Client: The target is the sugar-specific transcriptional regulator TrmB from Nitrososphaerota: MEKSLLIQYLGDTPKLRIIDFFLENRSDYSKKEIIENTGISKTTFYKVWDDLVQFGIVKETRKYGMAQLYTLDESNPVIKKFMALDAELAKQAMKKATNKLAVAS

The starting nanobody is: QVQLVESGGGLVQAGGSLRLSCAASRNIPGYPVSAWFRRAPGKEREFVAAIYSRSGYAYYADSVKGRFTISRDHAKNTVSLQMNSLRPEDTAVYYCAIARTFELLFLPEGYDYWGQGTRVTVSA

This is the structural model for those sequences.
């Protein structure tokens, strides 16, 4: 599986993998779903999760059955900067594709 | 298994507007690039527009820039193409497609999944 540009640029860490998952999957999820989709071990997940909550990176949304769901807190300026970086990396990649086509012709 | 289904094609007079939609059967992680291509009769598929699904950053072919807008609705897992100021030369079958990378953004070979296409006819 090819890593996102964000992960390629900043490295593949548990905290960033969780952020990257939410950038790709703009919904809310239970902790179980986040663990399953990121491939982070339960032990590692819980070590970093408290930081993510305490720094306001993720927020509670609703309960579905007995599970608490969470999403990325897009009102957080840190998250806005991550989203802007993600967008800029994509912009640069698309510009490189355009330049390669122009040079080849 | 992913299915992409286009809708919204039809017959319209020059200067008119159409909105195309592309629905995915489910969210597909790892495919951050969505694009529209078109194929006019007797021609090869050509790039129309692409969007980076995560940020909404979009790129357009020069021939449609300023007239077409690509957008994405995360909640509905759809990508749309709003086509304004349509011209007879926009007549084509329009296809949506998704890719894992930007490497071959403008080439059909860069895209892993394709819709069946929706026909747009612009009369003079």
């Amino acid at each position: 599986m090819e890593k996102s540009l964000l992960i390629q640029y900043l490295g593949d860490t548990p905290k960033l993998r969780i952020i990257d998952f939410f950038l790709e999957n703009r919904s809310d999820y239970s902790k179980k779903e986040i663990i399953e989709n990121t491939g982070i071990s339960k032990t590692t997940f819980y070590k970093v999760w408290d930081d993510l909550v305490q720094f306001g990176i993720v927020k509670e949304t609703r309960k579905y059955g007995m599970a608490q769901l969470y999403t990325l807190d897009e009102s957080n300026p840190v998250i806005k900067k991550f989203m802007a970086l993600d967008a800029e990396l994509a912009k640069q990649a698309m510009k490189k594709a355009t330049n390669k086509l122009a040079v080849a012709s | 298994q992913v299915q992409l289904v286009e809708s919204g094609g039809g017959l319209v007079q020059a200067g008119g507007s159409l909105r195309l939609s592309c629905a995915a059967s489910r969210n597909i992680p790892g495919y951050p690039v969505s694009a529209w291509f078109r194929r006019a009769p007797g021609k090869e598929r050509e790039f129309v527009a692409a969007i980076y699904s995560r940020s909404g950053y979009a790129y357009y072919a020069d021939s449609v820039k300023g007239r077409f807008t690509i957008s994405r609705d995360h909640a509905k897992n759809t990508v749309s193409l709003q086509m304004n100021s349509l011209r007879p030369e926009d007549t084509a079958v329009y296809y949506c497609a998704i890719a894992r990378t930007f490497e071959l953004l403008f080439l059909p070979e860069g895209y892993d999944y394709w819709g069946q296409g929706t026909r747009v006819t612009v009369s003079a």

Consultant: All structures and binding effects here are a model's predictions, plausible but unmeasured.

Client: Numbering each chain sequentially, does the nanobody variant N27Y/P32N bind more tightly or more loosely than our starting baseline?

Consultant: Neither; it is predicted to bind about as well, so the baseline stays. In CDR1, Tyr27 trades a hydrogen bond to target Asn25 for one to target Glu24, and both new residues rest against that glutamate. Binder Arg54 loses its salt bridge to it, perhaps cancelling any gain.

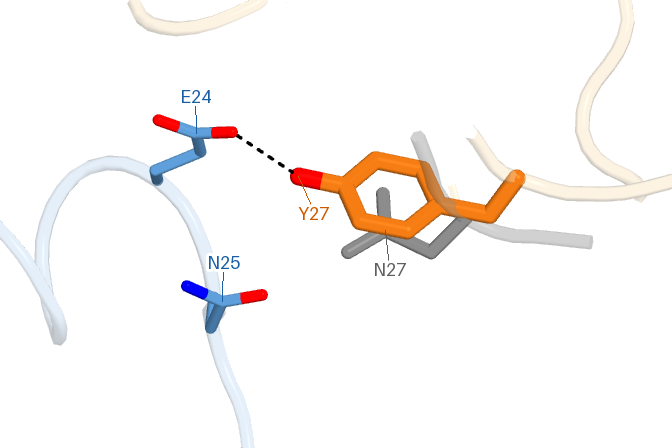
N27Y beside target Glu24 and Asn25, with the old side chain gray, the new one orange and target residues blue. These views use one predicted model apiece and draw its polar contacts as dashes; the text counts only contacts that most of the models share.

Client: Is it correct to say that V33I/Y57D outperforms the baseline?

Consultant: Yes, it is predicted to, and it becomes the baseline. Position 33 makes no lasting target contact either way. In CDR2, Tyr57 lies against target Lys91 and Met94, whereas Asp57 only grazes Ala87 and Lys91. Binder Gly30 also loses its backbone hydrogen bond to target Glu24. An acid may suit the nearby lysine, but neither mutation can be credited alone.

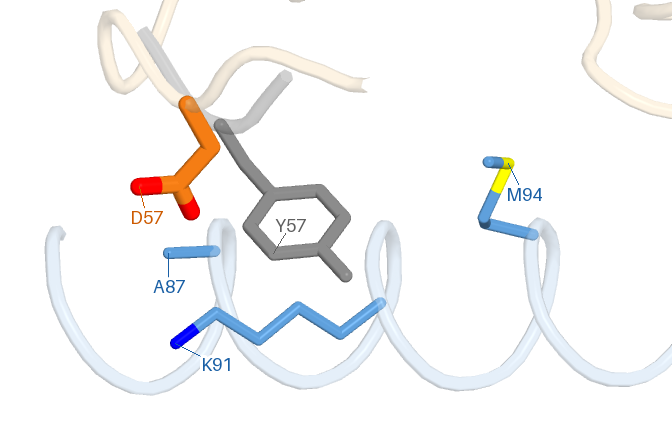
Y57D with target Ala87, Lys91 and Met94.

Client: Predict the direction in which N27T shifts affinity.

Consultant: Neither direction; expected affinity is about unchanged, so Asn27 stays. Threonine gives up the hydrogen bond to target Asn25 without replacing it, suggesting that this bond contributes little.

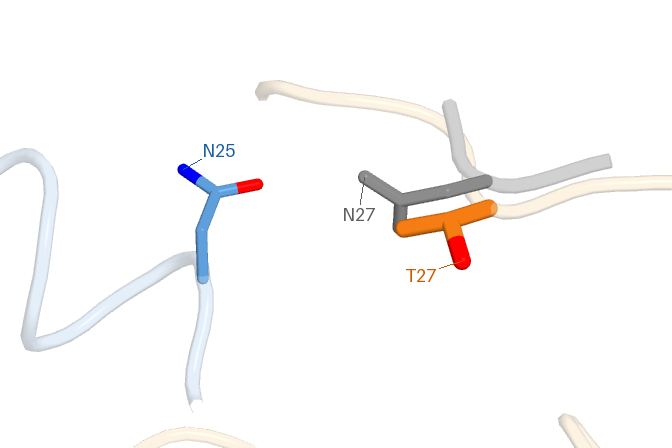
N27T with target Asn25.

Client: Does R54Q/Y59L bind more tightly or more loosely than the baseline?

Consultant: Modelled binding is about the same, and neither mutation is kept. In CDR2, neutral Gln54 loses arginine's salt bridges to target Asp20, Glu24 and Asp86, but retains the packing against Leu23 and Glu24 and the backbone hydrogen bond to Arg26. Leu59 meets target Met94 as tyrosine does. Other gains may compensate: binder Gly30 and Tyr31 form backbone hydrogen bonds to target Glu24, and binder Leu105 reaches target Ala97.

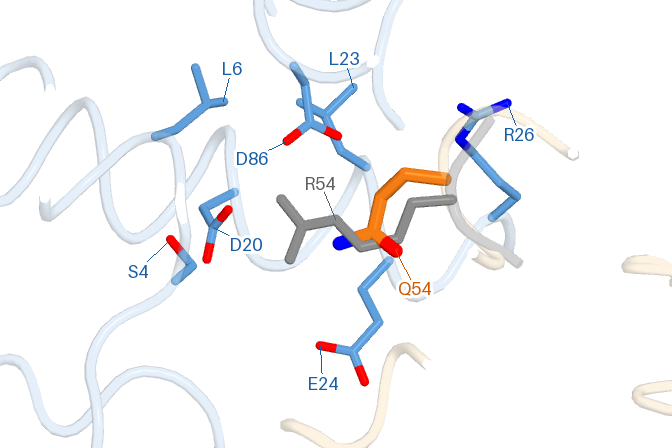
R54Q with target residues including Asp20, Leu23, Glu24, Arg26 and Asp86.

Client: Does S55D outperform the baseline?

Consultant: No, it is predicted to do far worse and is dropped. Asp55 still sits against target Ala87, but binder Tyr52 loses its hydrogen bond and packing with target Asp86, and binder Phe106 leaves target Ala97. New contacts elsewhere, including CDR1 backbone bonds to target Glu24, do not make up for it. The added negative charge may repel Asp86.

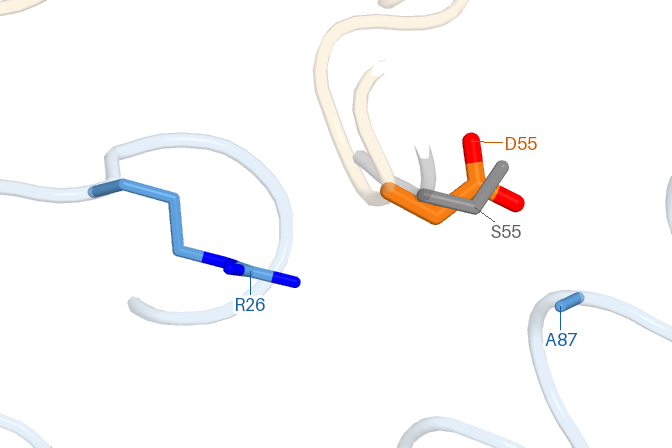
S55D with target Arg26 and Ala87.

Client: Which way does Y52H shift affinity?

Consultant: Sharply downward in the prediction, so Tyr52 stays. This CDR2 tyrosine hydrogen-bonds to target Asp86 and lies against it and Ala90. The shorter histidine may not span that site, but the variant's placement is too uncertain to describe its contacts.

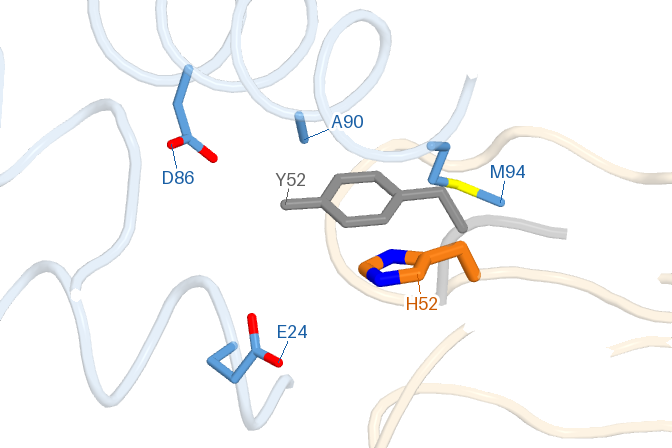
Y52H with target Glu24, Asp86, Ala90 and Met94.

Client: Is binding tighter or looser with Y52R/F106S?

Consultant: Far looser, as modelled, and both mutations are discarded. The nanobody sits differently, with Arg52 forming a salt bridge to target Glu24 in place of tyrosine's contacts with Asp86 and Ala90. In CDR3, small, polar Ser106 loses phenylalanine's packing against target Ala97, Thr98 and Leu101. Either mutation, or both, could be responsible.

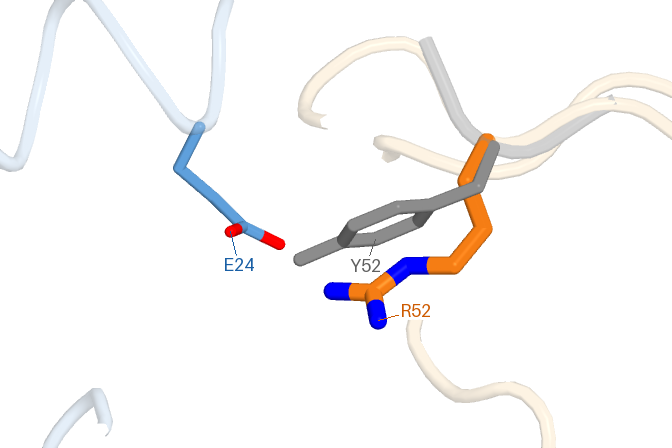
Y52R with target Glu24, the old binder superimposed on the new pose.

Client: Is it fair to say that Y52V beats the baseline?

Consultant: No, it is predicted to underperform and is not kept. Valine still touches target Ala90 but neither reaches Asp86 nor has a hydroxyl to offer it. A small hydrophobic contact seems insufficient here.

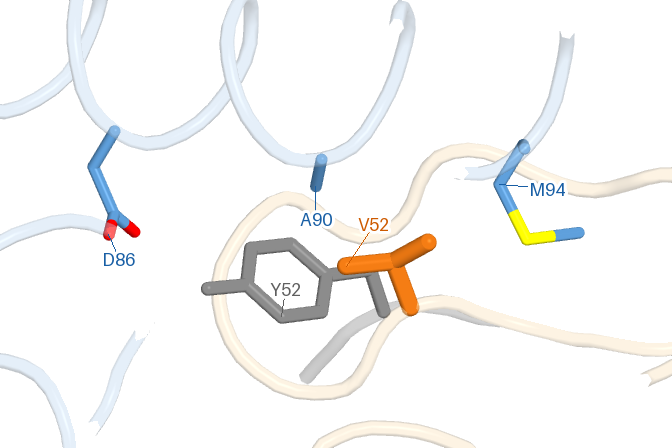
Y52V with target Asp86, Ala90 and Met94.

Client: In which direction does R100K move affinity?

Consultant: Neither; computed affinity is about level, so Arg100 remains in CDR3. Arginine only brushes target Glu2, while lysine settles against it. Both are long and positive, which may make them interchangeable here.

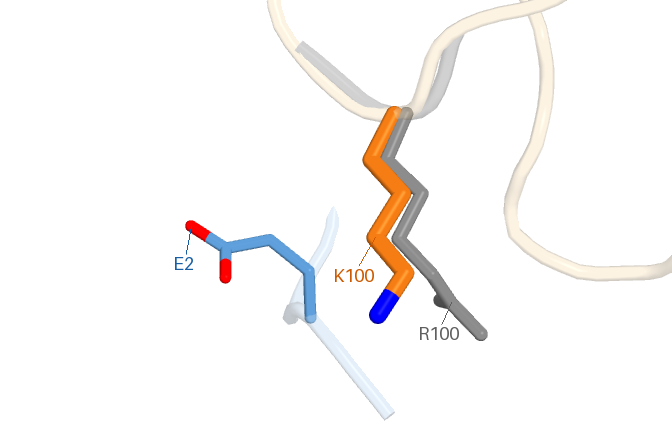
R100K with target Glu2.

Client: Does S55G tighten or loosen binding?

Consultant: It is expected to loosen it, so Ser55 stays. Lacking a side chain, glycine loses the contact with target Ala87 and may also make CDR2 more flexible.

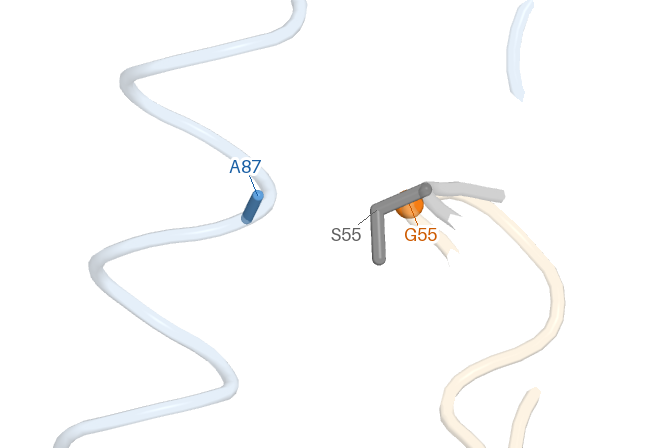
S55G with target Ala87.

Client: Does P32N/D57W outperform the baseline?

Consultant: No, it is predicted to fall short, and the baseline holds. Asn32 hydrogen-bonds to target Glu24, which proline only skims, and Trp57 makes fuller contact than aspartate, covering target Lys91 and Met94. Binder Gly30 regains its backbone bond to target Glu24, while binder Arg54 stops packing against that residue. Losing the acid at 57 may outweigh the added contacts, though the pairing leaves that uncertain.

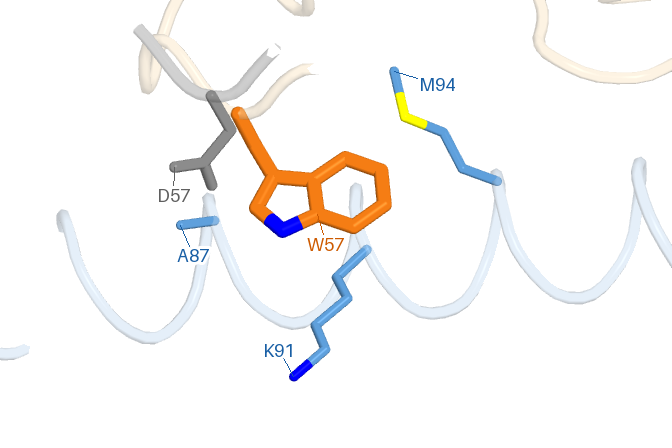
D57W with target Ala87, Lys91 and Met94.

Client: Predict how Y52I shifts affinity.

Consultant: Downward; modelled affinity drops, and tyrosine is retained. Isoleucine leans on target Met94 instead of Asp86 and Ala90. Like valine, it lacks the ring and hydroxyl that appear to fit this site.

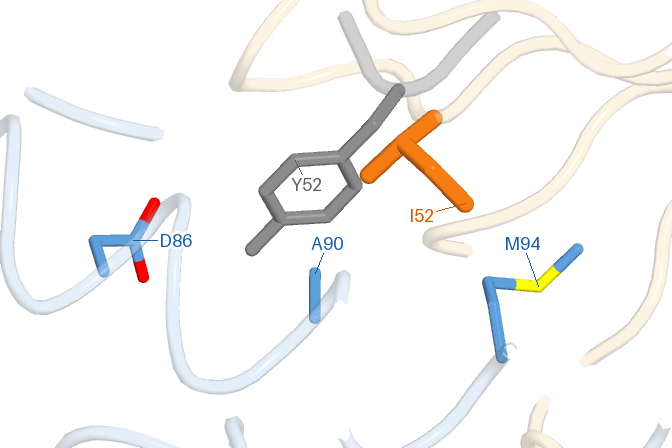
Y52I with target Asp86, Ala90 and Met94.

Client: Does S53T bind more tightly or more loosely than the baseline?

Consultant: More tightly, by prediction, making it the new baseline. Neither serine nor threonine consistently touches the target, so contacts do not explain the gain. Branched threonine might steady the loop between binder Tyr52 and Arg54.

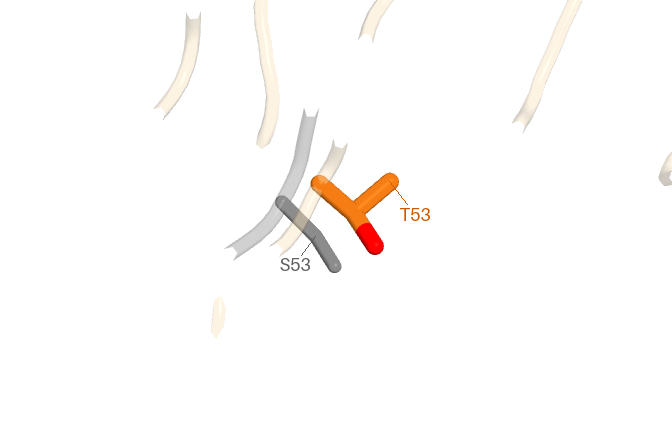
S53T, with no target residue near enough to draw.

Client: Is it correct that F106L outperforms the baseline?

Consultant: Yes, it is predicted to, and it is carried forward. Phenylalanine spans target Ala97, Thr98 and Leu101, while leucine keeps only Thr98, but neighbouring binder Leu105 now rests on target Met94. A smaller hydrophobic side chain may let CDR3 settle better along this helix.

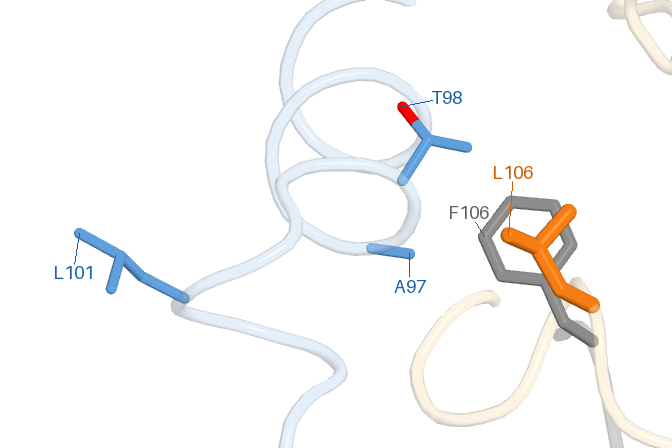
F106L with target Ala97, Thr98 and Leu101.

Client: Which way does R26N/D57Y move affinity?

Consultant: Downward, as computed, so neither mutation is adopted. Binder position 26, in CDR1, has no stable target contact in either form. In this baseline, Asp57 makes a salt bridge to target Lys91; tyrosine lies against Lys91 and Met94 but cannot pair charges. That loss is the likelier cause, although it is not isolated.

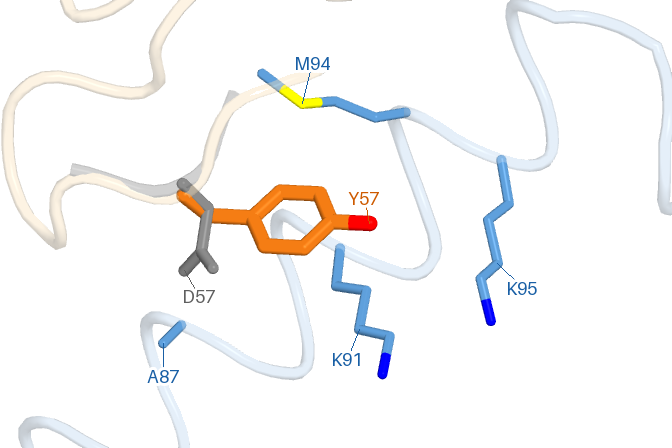
D57Y with target Ala87, Lys91, Met94 and Lys95.

Client: Is binding tighter or looser with R26A?

Consultant: Neither; predicted binding is similar, and the baseline stays. Neither arginine nor alanine at binder position 26 engages the target steadily. This tolerance points further toward D57Y as the cause of the previous drop.

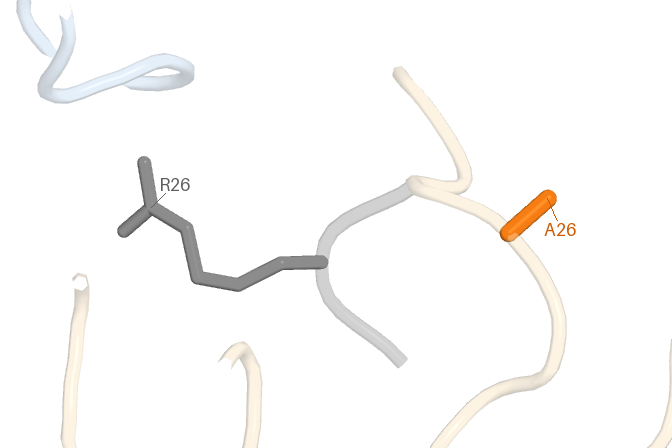
R26A, the old binder superimposed on the new pose, with no target residue near enough to draw.

Client: Which design is best overall?

Consultant: The V33I/S53T/Y57D/F106L variant, predicted to bind far better than the start, with a confidently modelled interface: QVQLVESGGGLVQAGGSLRLSCAASRNIPGYPISAWFRRAPGKEREFVAAIYTRSGDAYYADSVKGRFTISRDHAKNTVSLQMNSLRPEDTAVYYCAIARTFELLLLPEGYDYWGQGTRVTVSA

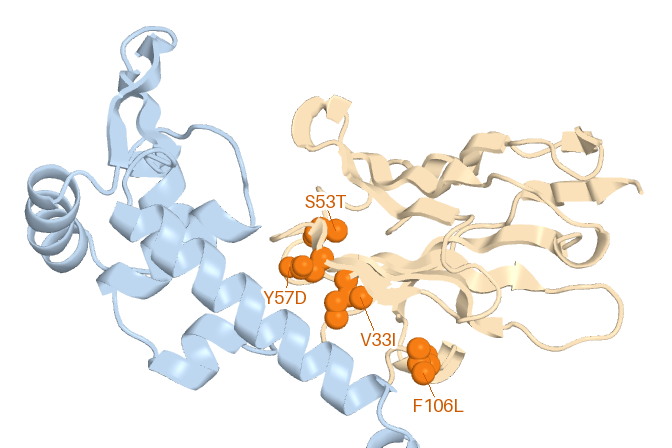
The whole final complex, with the target pale blue, the binder pale orange and side chains that differ from the start as orange spheres.

Client: What does this target want from a binder?

Consultant: The predictions favor an interface carried by CDR2 and CDR3. In CDR2, they prefer Tyr52, hydrogen-bonded to target Asp86 and resting on Ala90, threonine at 53, and small, neutral Ser55 against target Ala87. An acid at 57 facing target Lys91 also seems favored, though that evidence comes from paired mutations. Binder Arg54 pairs with target Asp20, Glu24 and Asp86, yet glutamine is tolerated there alongside Y59L.

In CDR3, they favor hydrophobic side chains along the target helix: Leu105 on target Met94, and leucine over phenylalanine at 106, against target Thr98. Binder Phe102 covers target Leu5, Ala90, Ala93 and Met94, although no variant tests it.

They argue against histidine, valine, isoleucine and probably arginine at 52, against aspartate or glycine at 55, and probably against large aromatics at 57. Matching shape and charge appears to matter more than adding contacts.